Biochemist: How does a binder cover exposed hydrophobic side chains while satisfying the polar groups beside them? That is the problem at this site on an intracellular sulfur oxidation DsrE/DsrF family protein from Alcaligenes.

The target is: MSTRVLLHAPTPDALERARSNARNLLKDIPDAQIRIIVNAQAVKTCIQGAEDECDTYTYLCPNTLRNQALQAPERFQTLGQGAITALVQLQAENWLYIRA

The starting 67-residue minibinder is: MIKPTREEIMAFMSEEEREAGEDVANAISEIRSERDLRVFLLRAAGILRQQNPEFSRFLLRLLRELN

Folding the sequences together gives this model.
Amino acid sequence: MSTRVLLHAPTPDALERARSNARNLLKDIPDAQIRIIVNAQAVKTCIQGAEDECDTYTYLCPNTLRNQALQAPERFQTLGQGAITALVQLQAENWLYIRA
Amino acid sequence: MIKPTREEIMAFMSEEEREAGEDVANAISEIRSERDLRVFLLRAAGILRQQNPEFSRFLLRLLRELN
């Protein structure tokens, strides 16, 4: 049974904290499963900024992408629903929620 | 069961929060049981607490009214 953690980043500052939290969490719990969930103002910053090692487990809100006419690079995942709905549903699948 | 309307939800939202508000409104519109509504209200209130504490309190008030 592995630890499942959602790190929610709705702002650029929260995105930077989520990346740091993810790295620290993996040091403490190496087999943790982490998803960084990015929406709102953080989406543009995320895709237009420098590549980060956390990008492979970073999930972007499709509503934000559509509303801002942005296309996510392939290194990111895209949520199947809006971020709030996804976060609620994932918690029902035993993902712990942390607002970064 | 008594659900908040889209208009009530969007009244709490700044322009930057409009997408989150629409997401909540759409999700609530699809909920058919009171149990699922309670779970959604609690979790959504937690998710939005830092960005929109007034909306979060509104959701928690609705949750108490369902009991």
């Amino acid at each position: 049974m592995s630890t499942r953690v959602l790190l929610h980043a709705p702002t650029p500052d929260a995105l930077e904290r989520a990346r740091s939290n993810a790295r620290n969490l993996l040091k403490d719990i190496p087999d943790a499963q982490i998803r960084i969930i990015v929406n709102a103002q953080a989406v543009k910053t995320c895709i237009q900024g420098a590549e980060d090692e956390c990008d492979t487990y970073t999930y972007l809100c499709p509503n934000t992408l559509r509303n801002q006419a942005l296309q996510a690079p392939e290194r990111f995942q895209t949520l199947g629903q809006g971020a709030i709905t996804a976060l609620v549903q994932l918690q029902a699948e035993n993902w712990l929620y942390i607002r970064a | 069961m008594i659900k908040p309307t889209r208009e009530e939800i969007m009244a709490f939202m700044s322009e930057e929060e409009r997408e989150a508000g629409e997401d909540v409104a759409n999700a609530i519109s699809e909920i058919r049981s009171e149990r699922d509504l309670r779970v959604f209200l609690l979790r959504a209130a937690g998710i939005l607490r830092q960005q929109n504490p007034e909306f979060s309190r509104f959701l928690l008030r609705l949750l108490r009214e369902l009991n």

Structural biologist: Its second and third helices face the site. All structures and mutation effects here are computed rather than measured. Each step is compared with the incumbent, the best design so far.

Biochemist: The first step is A20M, D23Q and I47T. In helix 2, Ala20 grazes target Ile84, and Asp23 hydrogen-bonds to the target's Ala83–Thr85 backbone and Thr85 side chain. In helix 3, Ile47 rests against target Leu87, Val88 and Tyr97. Which way would binding move?

Structural biologist: Downward, the prediction says. No reliable pose emerges, so the contacts cannot single out a culprit.

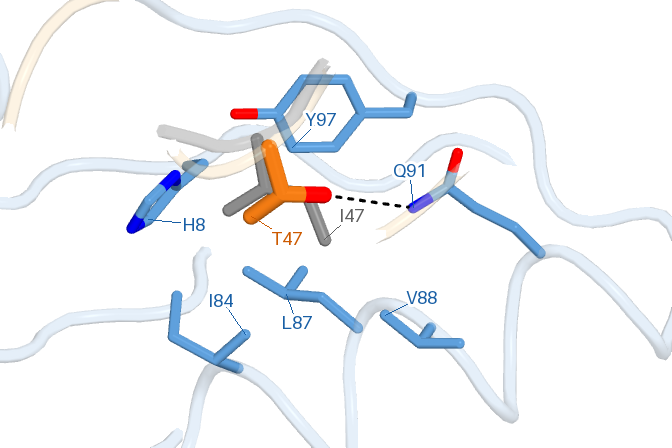
I47T near target Leu87, Val88 and Tyr97, with the old side chain gray, the new one orange and target residues blue. Each close-up shows one of several predicted models, with close polar atoms joined by dashes; the text goes by what most predictions agree on, which may be fewer bonds.

Biochemist: Binder Glu30, in helix 2, makes no persistent contact. Does E30R reduce the hold on the target?

Structural biologist: No, the predicted hold becomes much firmer, and E30R is carried forward. Arg30 only brushes target Thr85, while binder Glu19 shifts its packing from target Asn67 to Asn63 and adds a bond to the Thr64 backbone. The charge reversal may help, but these contacts hardly explain so large a gain.

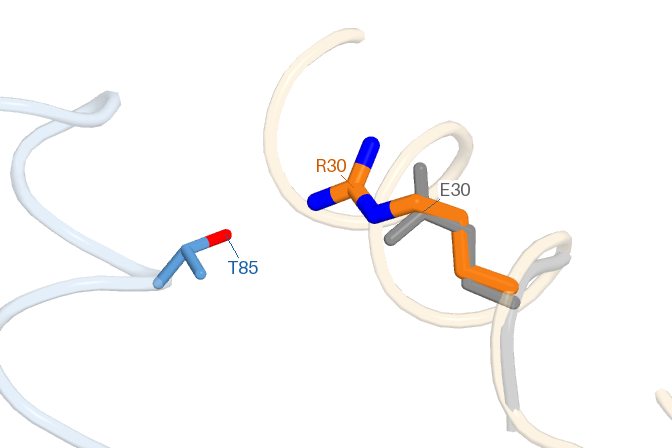
E30R beside target Thr85.

Biochemist: Binder Glu19 hydrogen-bonds to target Thr64 and Asn67, binder Ala44 grazes target Val88, and binder Gln51 bonds to target Arg99. Does a variant with E19R, A44E and Q51L gain or lose affinity?

Structural biologist: It loses a great deal of predicted affinity and has no dependable pose. Replacing two hydrogen-bonding residues and putting a charge beside a valine could each contribute.

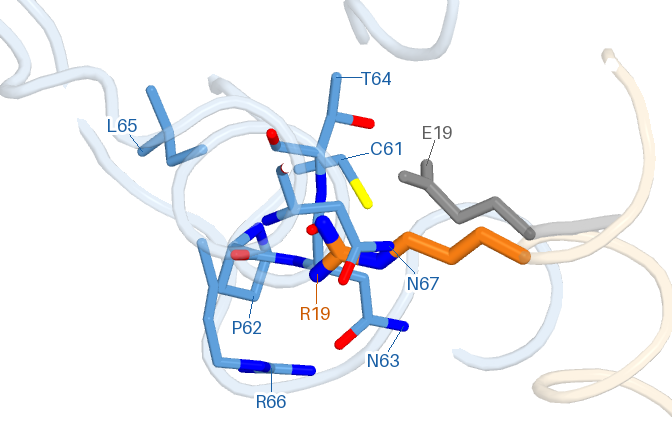
E19R overlaid on the incumbent's pose, near target Asn63, Thr64 and Asn67.

Biochemist: Binder Leu48, in helix 3, just reaches target Ile84. Would L48F make binding worse or better?

Structural biologist: Much worse, as modelled. Phe48 settles against target Ile84, as do binder Ala20 and Ile47. However, binder Asp23 trades its hydrogen bonds to target Ile84 and Thr85 for one to Asn63. In this background, the extra packing seems to come at that polar anchor's expense.

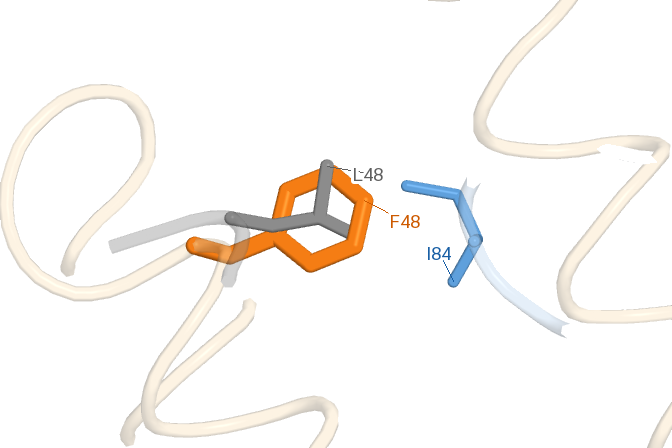
L48F beside target Ile84.

Biochemist: Say we introduce E16S and I47H. Binder Glu16 skims target Gln41, and binder Ile47 lies against target Leu87, Val88 and Tyr97. Gain, loss or no real change?

Structural biologist: A large predicted loss, with no trustworthy placement. A polar imidazole probably suits that hydrophobic patch poorly, though its effect is not separated from the serine's.

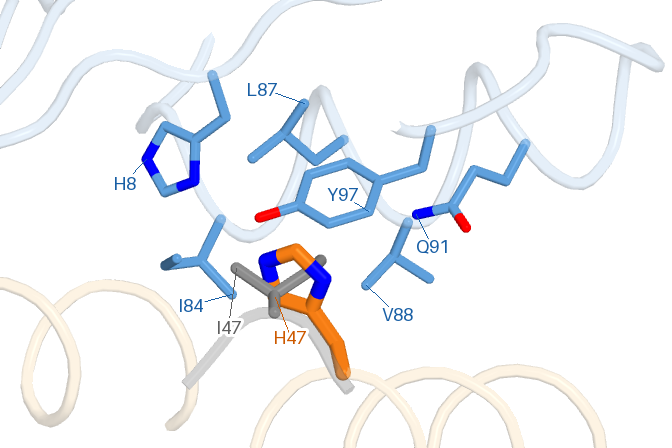
I47H among target Ile84, Leu87, Val88 and Tyr97.

Biochemist: Binder Phe40 shares target Val88 with binder Ile47. So if I introduce F40E and I47E, does binding go down?

Structural biologist: Yes, predicted binding drops steeply, and the pose is uncertain. Burying carboxylates against a nonpolar surface would strip their water with little in return.

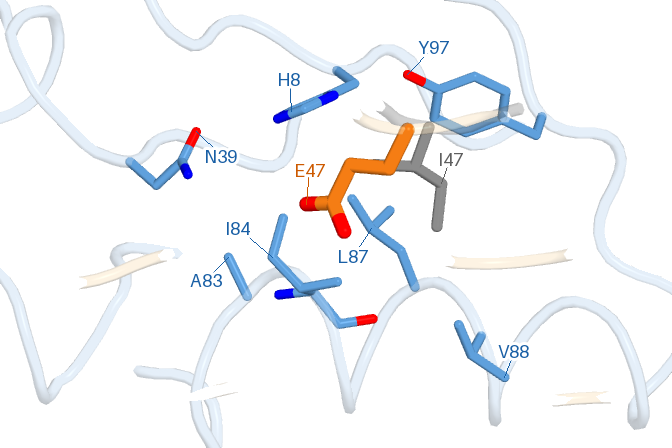
I47E overlaid on the incumbent's pose, near target Leu87, Val88 and Tyr97.

Biochemist: Suppose the incumbent acquires E19Q, I47Y and L48F, altering its bonds to target Thr64 and Asn67 and its contacts around target Ile84 and Leu87. Where does binding move?

Structural biologist: Sharply downward in the prediction, again without a reliable pose. Two added rings may crowd the patch, and a neutral amide may make weaker hydrogen bonds than the carboxylate.

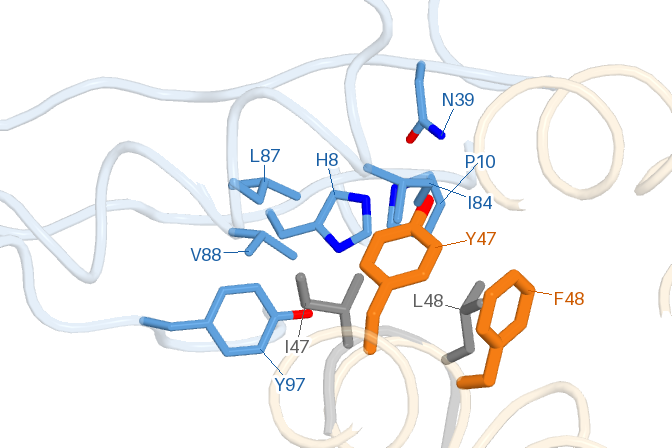
I47Y and L48F overlaid on the incumbent's pose, near target Ile84, Leu87 and Tyr97.

Biochemist: Binder Asp23 meets the start of a target helix at Ala83–Thr85, and binder Arg43 leans on target Val88 and Gln91. Do D23E and R43K loosen the hold?

Structural biologist: Yes, the predicted hold is greatly reduced, although both charges are conserved. Glu23 keeps the backbone bonds but misses the target's Thr85 hydroxyl, and Lys43 contacts only target Val88. Side-chain shape apparently matters at one or both positions.

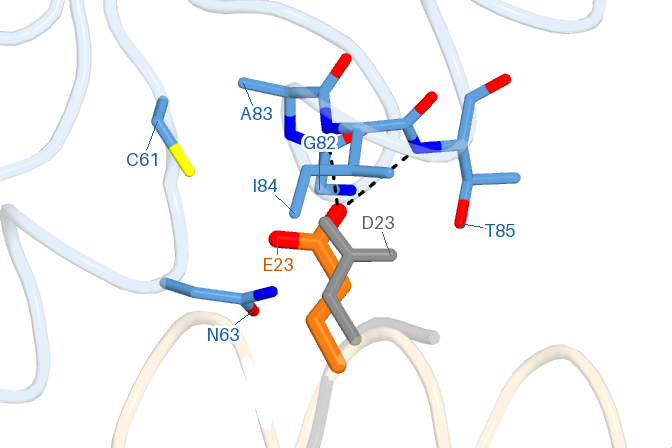
D23E beside target Gly82, Ala83, Ile84 and Thr85.

Biochemist: Binder Ile2 sits in a loop without lasting contacts, while binder Gln51 hydrogen-bonds to target Arg99. Do I2K and Q51D gain or lose affinity?

Structural biologist: They gain predicted affinity, and both join the incumbent. Asp51 forms a salt bridge with target Arg99, whereas Lys2 finds no regular partner. The charge pair is the plausible reason, but neither mutation is tested alone.

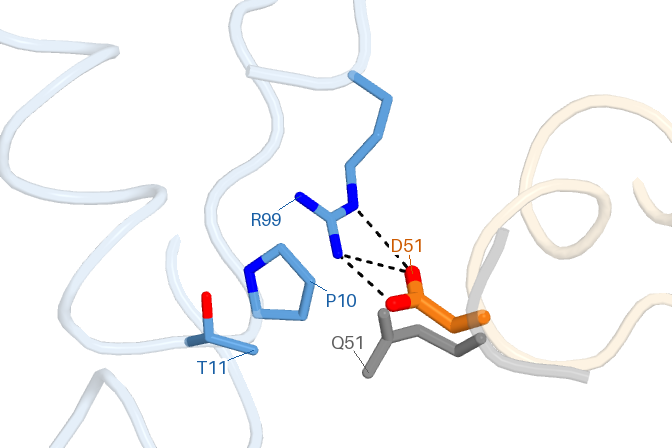
Q51D with target Pro10, Thr11 and Arg99.

Biochemist: Would E16H, E19Y and R43A be worse or better? Glu16 skims target Gln41, Glu19 bonds to target Thr64 and Asn67, and Arg43 contacts target Val88, Gln91 and Ala92.

Structural biologist: Far worse, by prediction. His16 has no stable contact, Tyr19 lies against target Ala40, Thr64 and Asn67 without hydrogen bonds, and Ala43 retains only target Val88. New contacts, including a salt bridge from binder Glu22 to target Arg66, apparently cannot compensate.

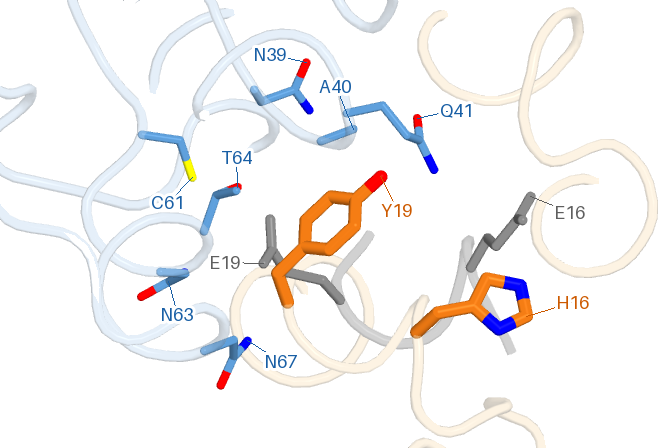
E19Y and E16H near target Ala40, Gln41, Thr64 and Asn67.

Biochemist: Say we engineer in R43L, L48F and L62E. Arg43 bonds to the target's Val88 backbone as well as packing there, Leu48 grazes target Ile84, and Leu62, in helix 4, has no regular target partner. Gain, loss or no change?

Structural biologist: A predicted gain, and all three are kept. Leu43 covers target Val88, Gln91 and Ala92, Phe48 presses on target Ile84, and Glu62 stays out of contact. Binder Ile47 shifts from target Val88 to Ile84 and loses a backbone bond to target Tyr97. Unlike with L48F alone, binder Asp23 keeps its bonds, so the ring's effect seems to depend on the surrounding sequence. No single mutation can take the credit.

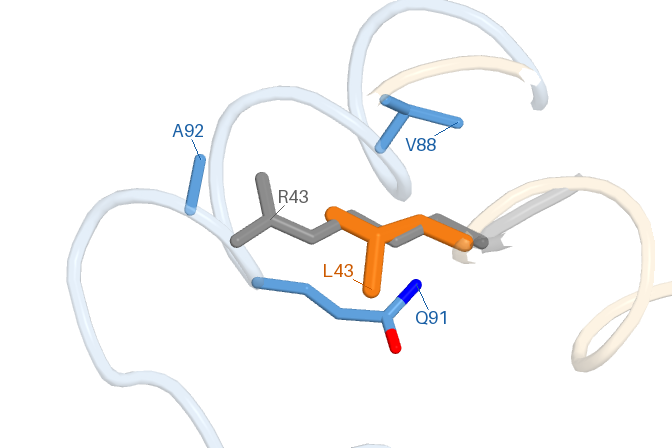
R43L beside target Val88, Gln91 and Ala92.

Biochemist: So if I introduce only E19Y, replacing the glutamate bonded to target Thr64 and Asn67, does binding go down?

Structural biologist: Yes, computed binding falls heavily. Tyr19 merely rests against target Asn67, and binder Leu43 slips off target Ala92. This isolates position 19 and suggests that a ring cannot replace its hydrogen bonds.

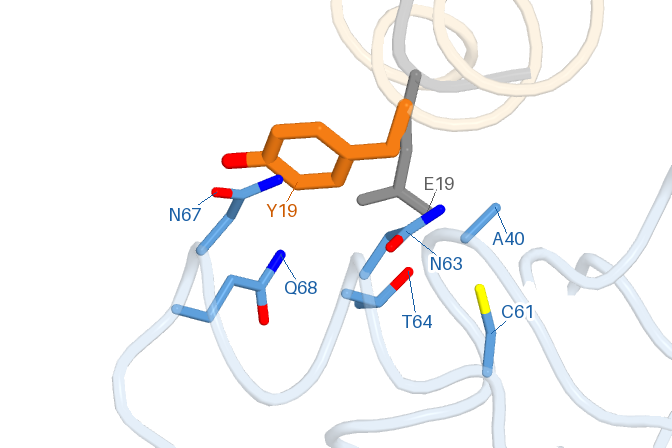
E19Y near target Asn63, Thr64 and Asn67.

Biochemist: E19S, D23Q and A44T replace the acids bonded around target Thr64 and Thr85, plus the alanine near target Val88. Which direction would binding take?

Structural biologist: Far downward, as predicted, with no credible pose. Serine may be too short and glutamine too long to preserve those bonds, but their shares, and the threonine's, are unresolved.

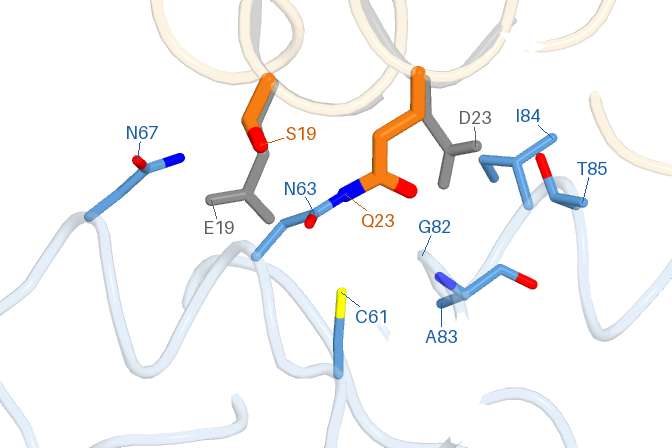
D23Q and E19S overlaid on the incumbent's pose, near target Asn63, Asn67 and Ala83–Thr85.

Biochemist: Binder Asp23 still bonds to target Ala83–Thr85, while binder Leu37, in helix 3, has no consistent contact. Do D23E and L37Y weaken the hold?

Structural biologist: Yes, the modelled hold is reduced. Tyr37 adds no contact, Glu23 bonds to target Asn63 in place of Thr85, and binder Val24 leaves target Ile84. The extra methylene probably misplaces the carboxylate.

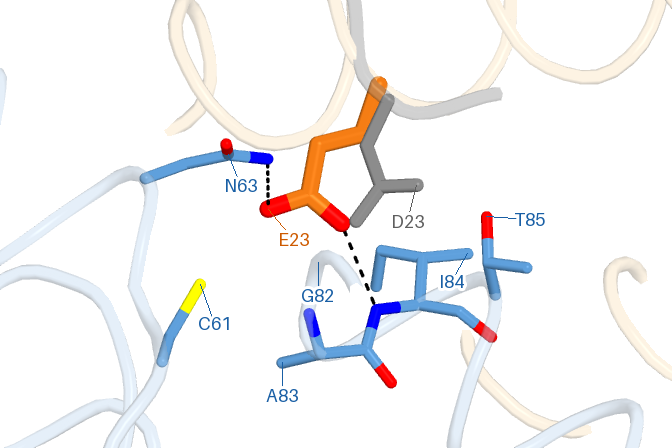
D23E with target Asn63, Ile84 and Thr85.

Biochemist: Binder Ala20 sits against target Ile84, and binder Phe40 against target Val88. Does A20L with F40Y gain or lose affinity?

Structural biologist: Neither; predicted affinity is roughly conserved, and the incumbent stays. The pose changes, however. Leu20 meets target Arg99, while Tyr40 lies along target Leu96, Tyr97 and Ile98 and bonds to the Tyr97 backbone. This says little about whether the original pose tolerates them.

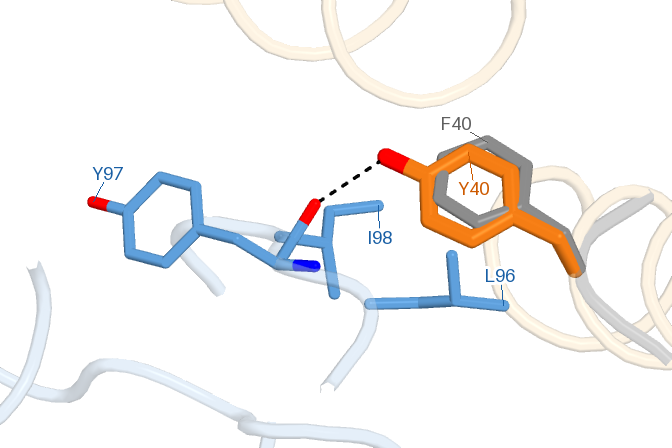
F40Y near target Leu96, Tyr97 and Ile98, with the incumbent overlaid on the variant's pose.

Biochemist: Would D23E with Q50D be worse or better? Asp23 has its bonds to target Ala83–Thr85, and Gln50 only brushes target Arg99.

Structural biologist: Worse, according to the prediction. Asp50 makes no lasting contact, even with that arginine. Glu23 again swaps target Thr85 for Asn63, and binder Val24 loses target Ile84. Every Glu23 variant loses the bond to the target's Thr85 hydroxyl, which suggests a shared cause, though each carries a second mutation.

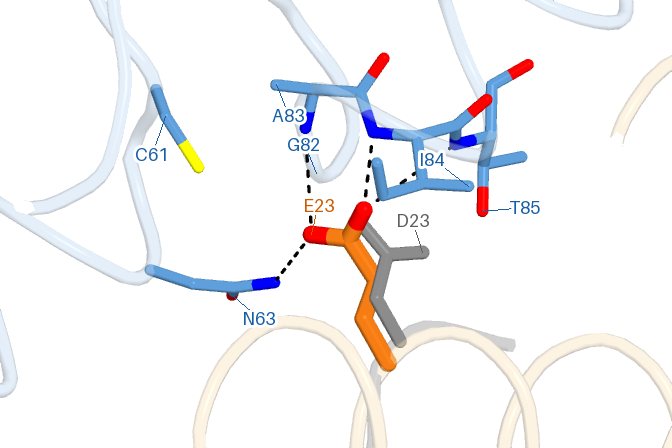
D23E near target Asn63 and Gly82–Thr85.

Biochemist: Which design ranks best overall?

Structural biologist: The one carrying I2K, E30R, R43L, L48F, Q51D and L62E. It is predicted to bind far better than the start, with a confidently modelled interface.

Its sequence is: MKKPTREEIMAFMSEEEREAGEDVANAISRIRSERDLRVFLLLAAGIFRQDNPEFSRFLLRELRELN

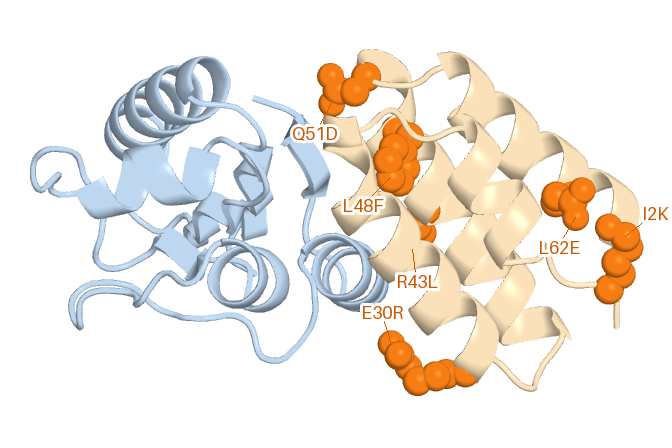
The whole final complex, with the target pale blue, the binder pale orange and side chains that differ from the start as orange spheres.

Biochemist: What does this target want from a binder?

Structural biologist: The predictions favor two acids on binder helix 2: Glu19 for target Thr64 and Asn67, and the shorter Asp23 to cap the target helix at Ala83–Thr85. They also favor arginine over glutamate at binder position 30, for unclear reasons. Nonpolar binder residues Ala20, Val24, Phe40, Leu43, Ile47 and Phe48 cover the patch around target Ile84, Leu87, Val88 and Tyr97, and binder Asp51 pairs with target Arg99.

They argue against tyrosine at binder position 19 and, from combined mutations only, against longer side chains at 23 or polar ones at 47. Phe48 needs caution, since it is favored only in a combination that leaves the hydrogen bonds of Asp23 intact.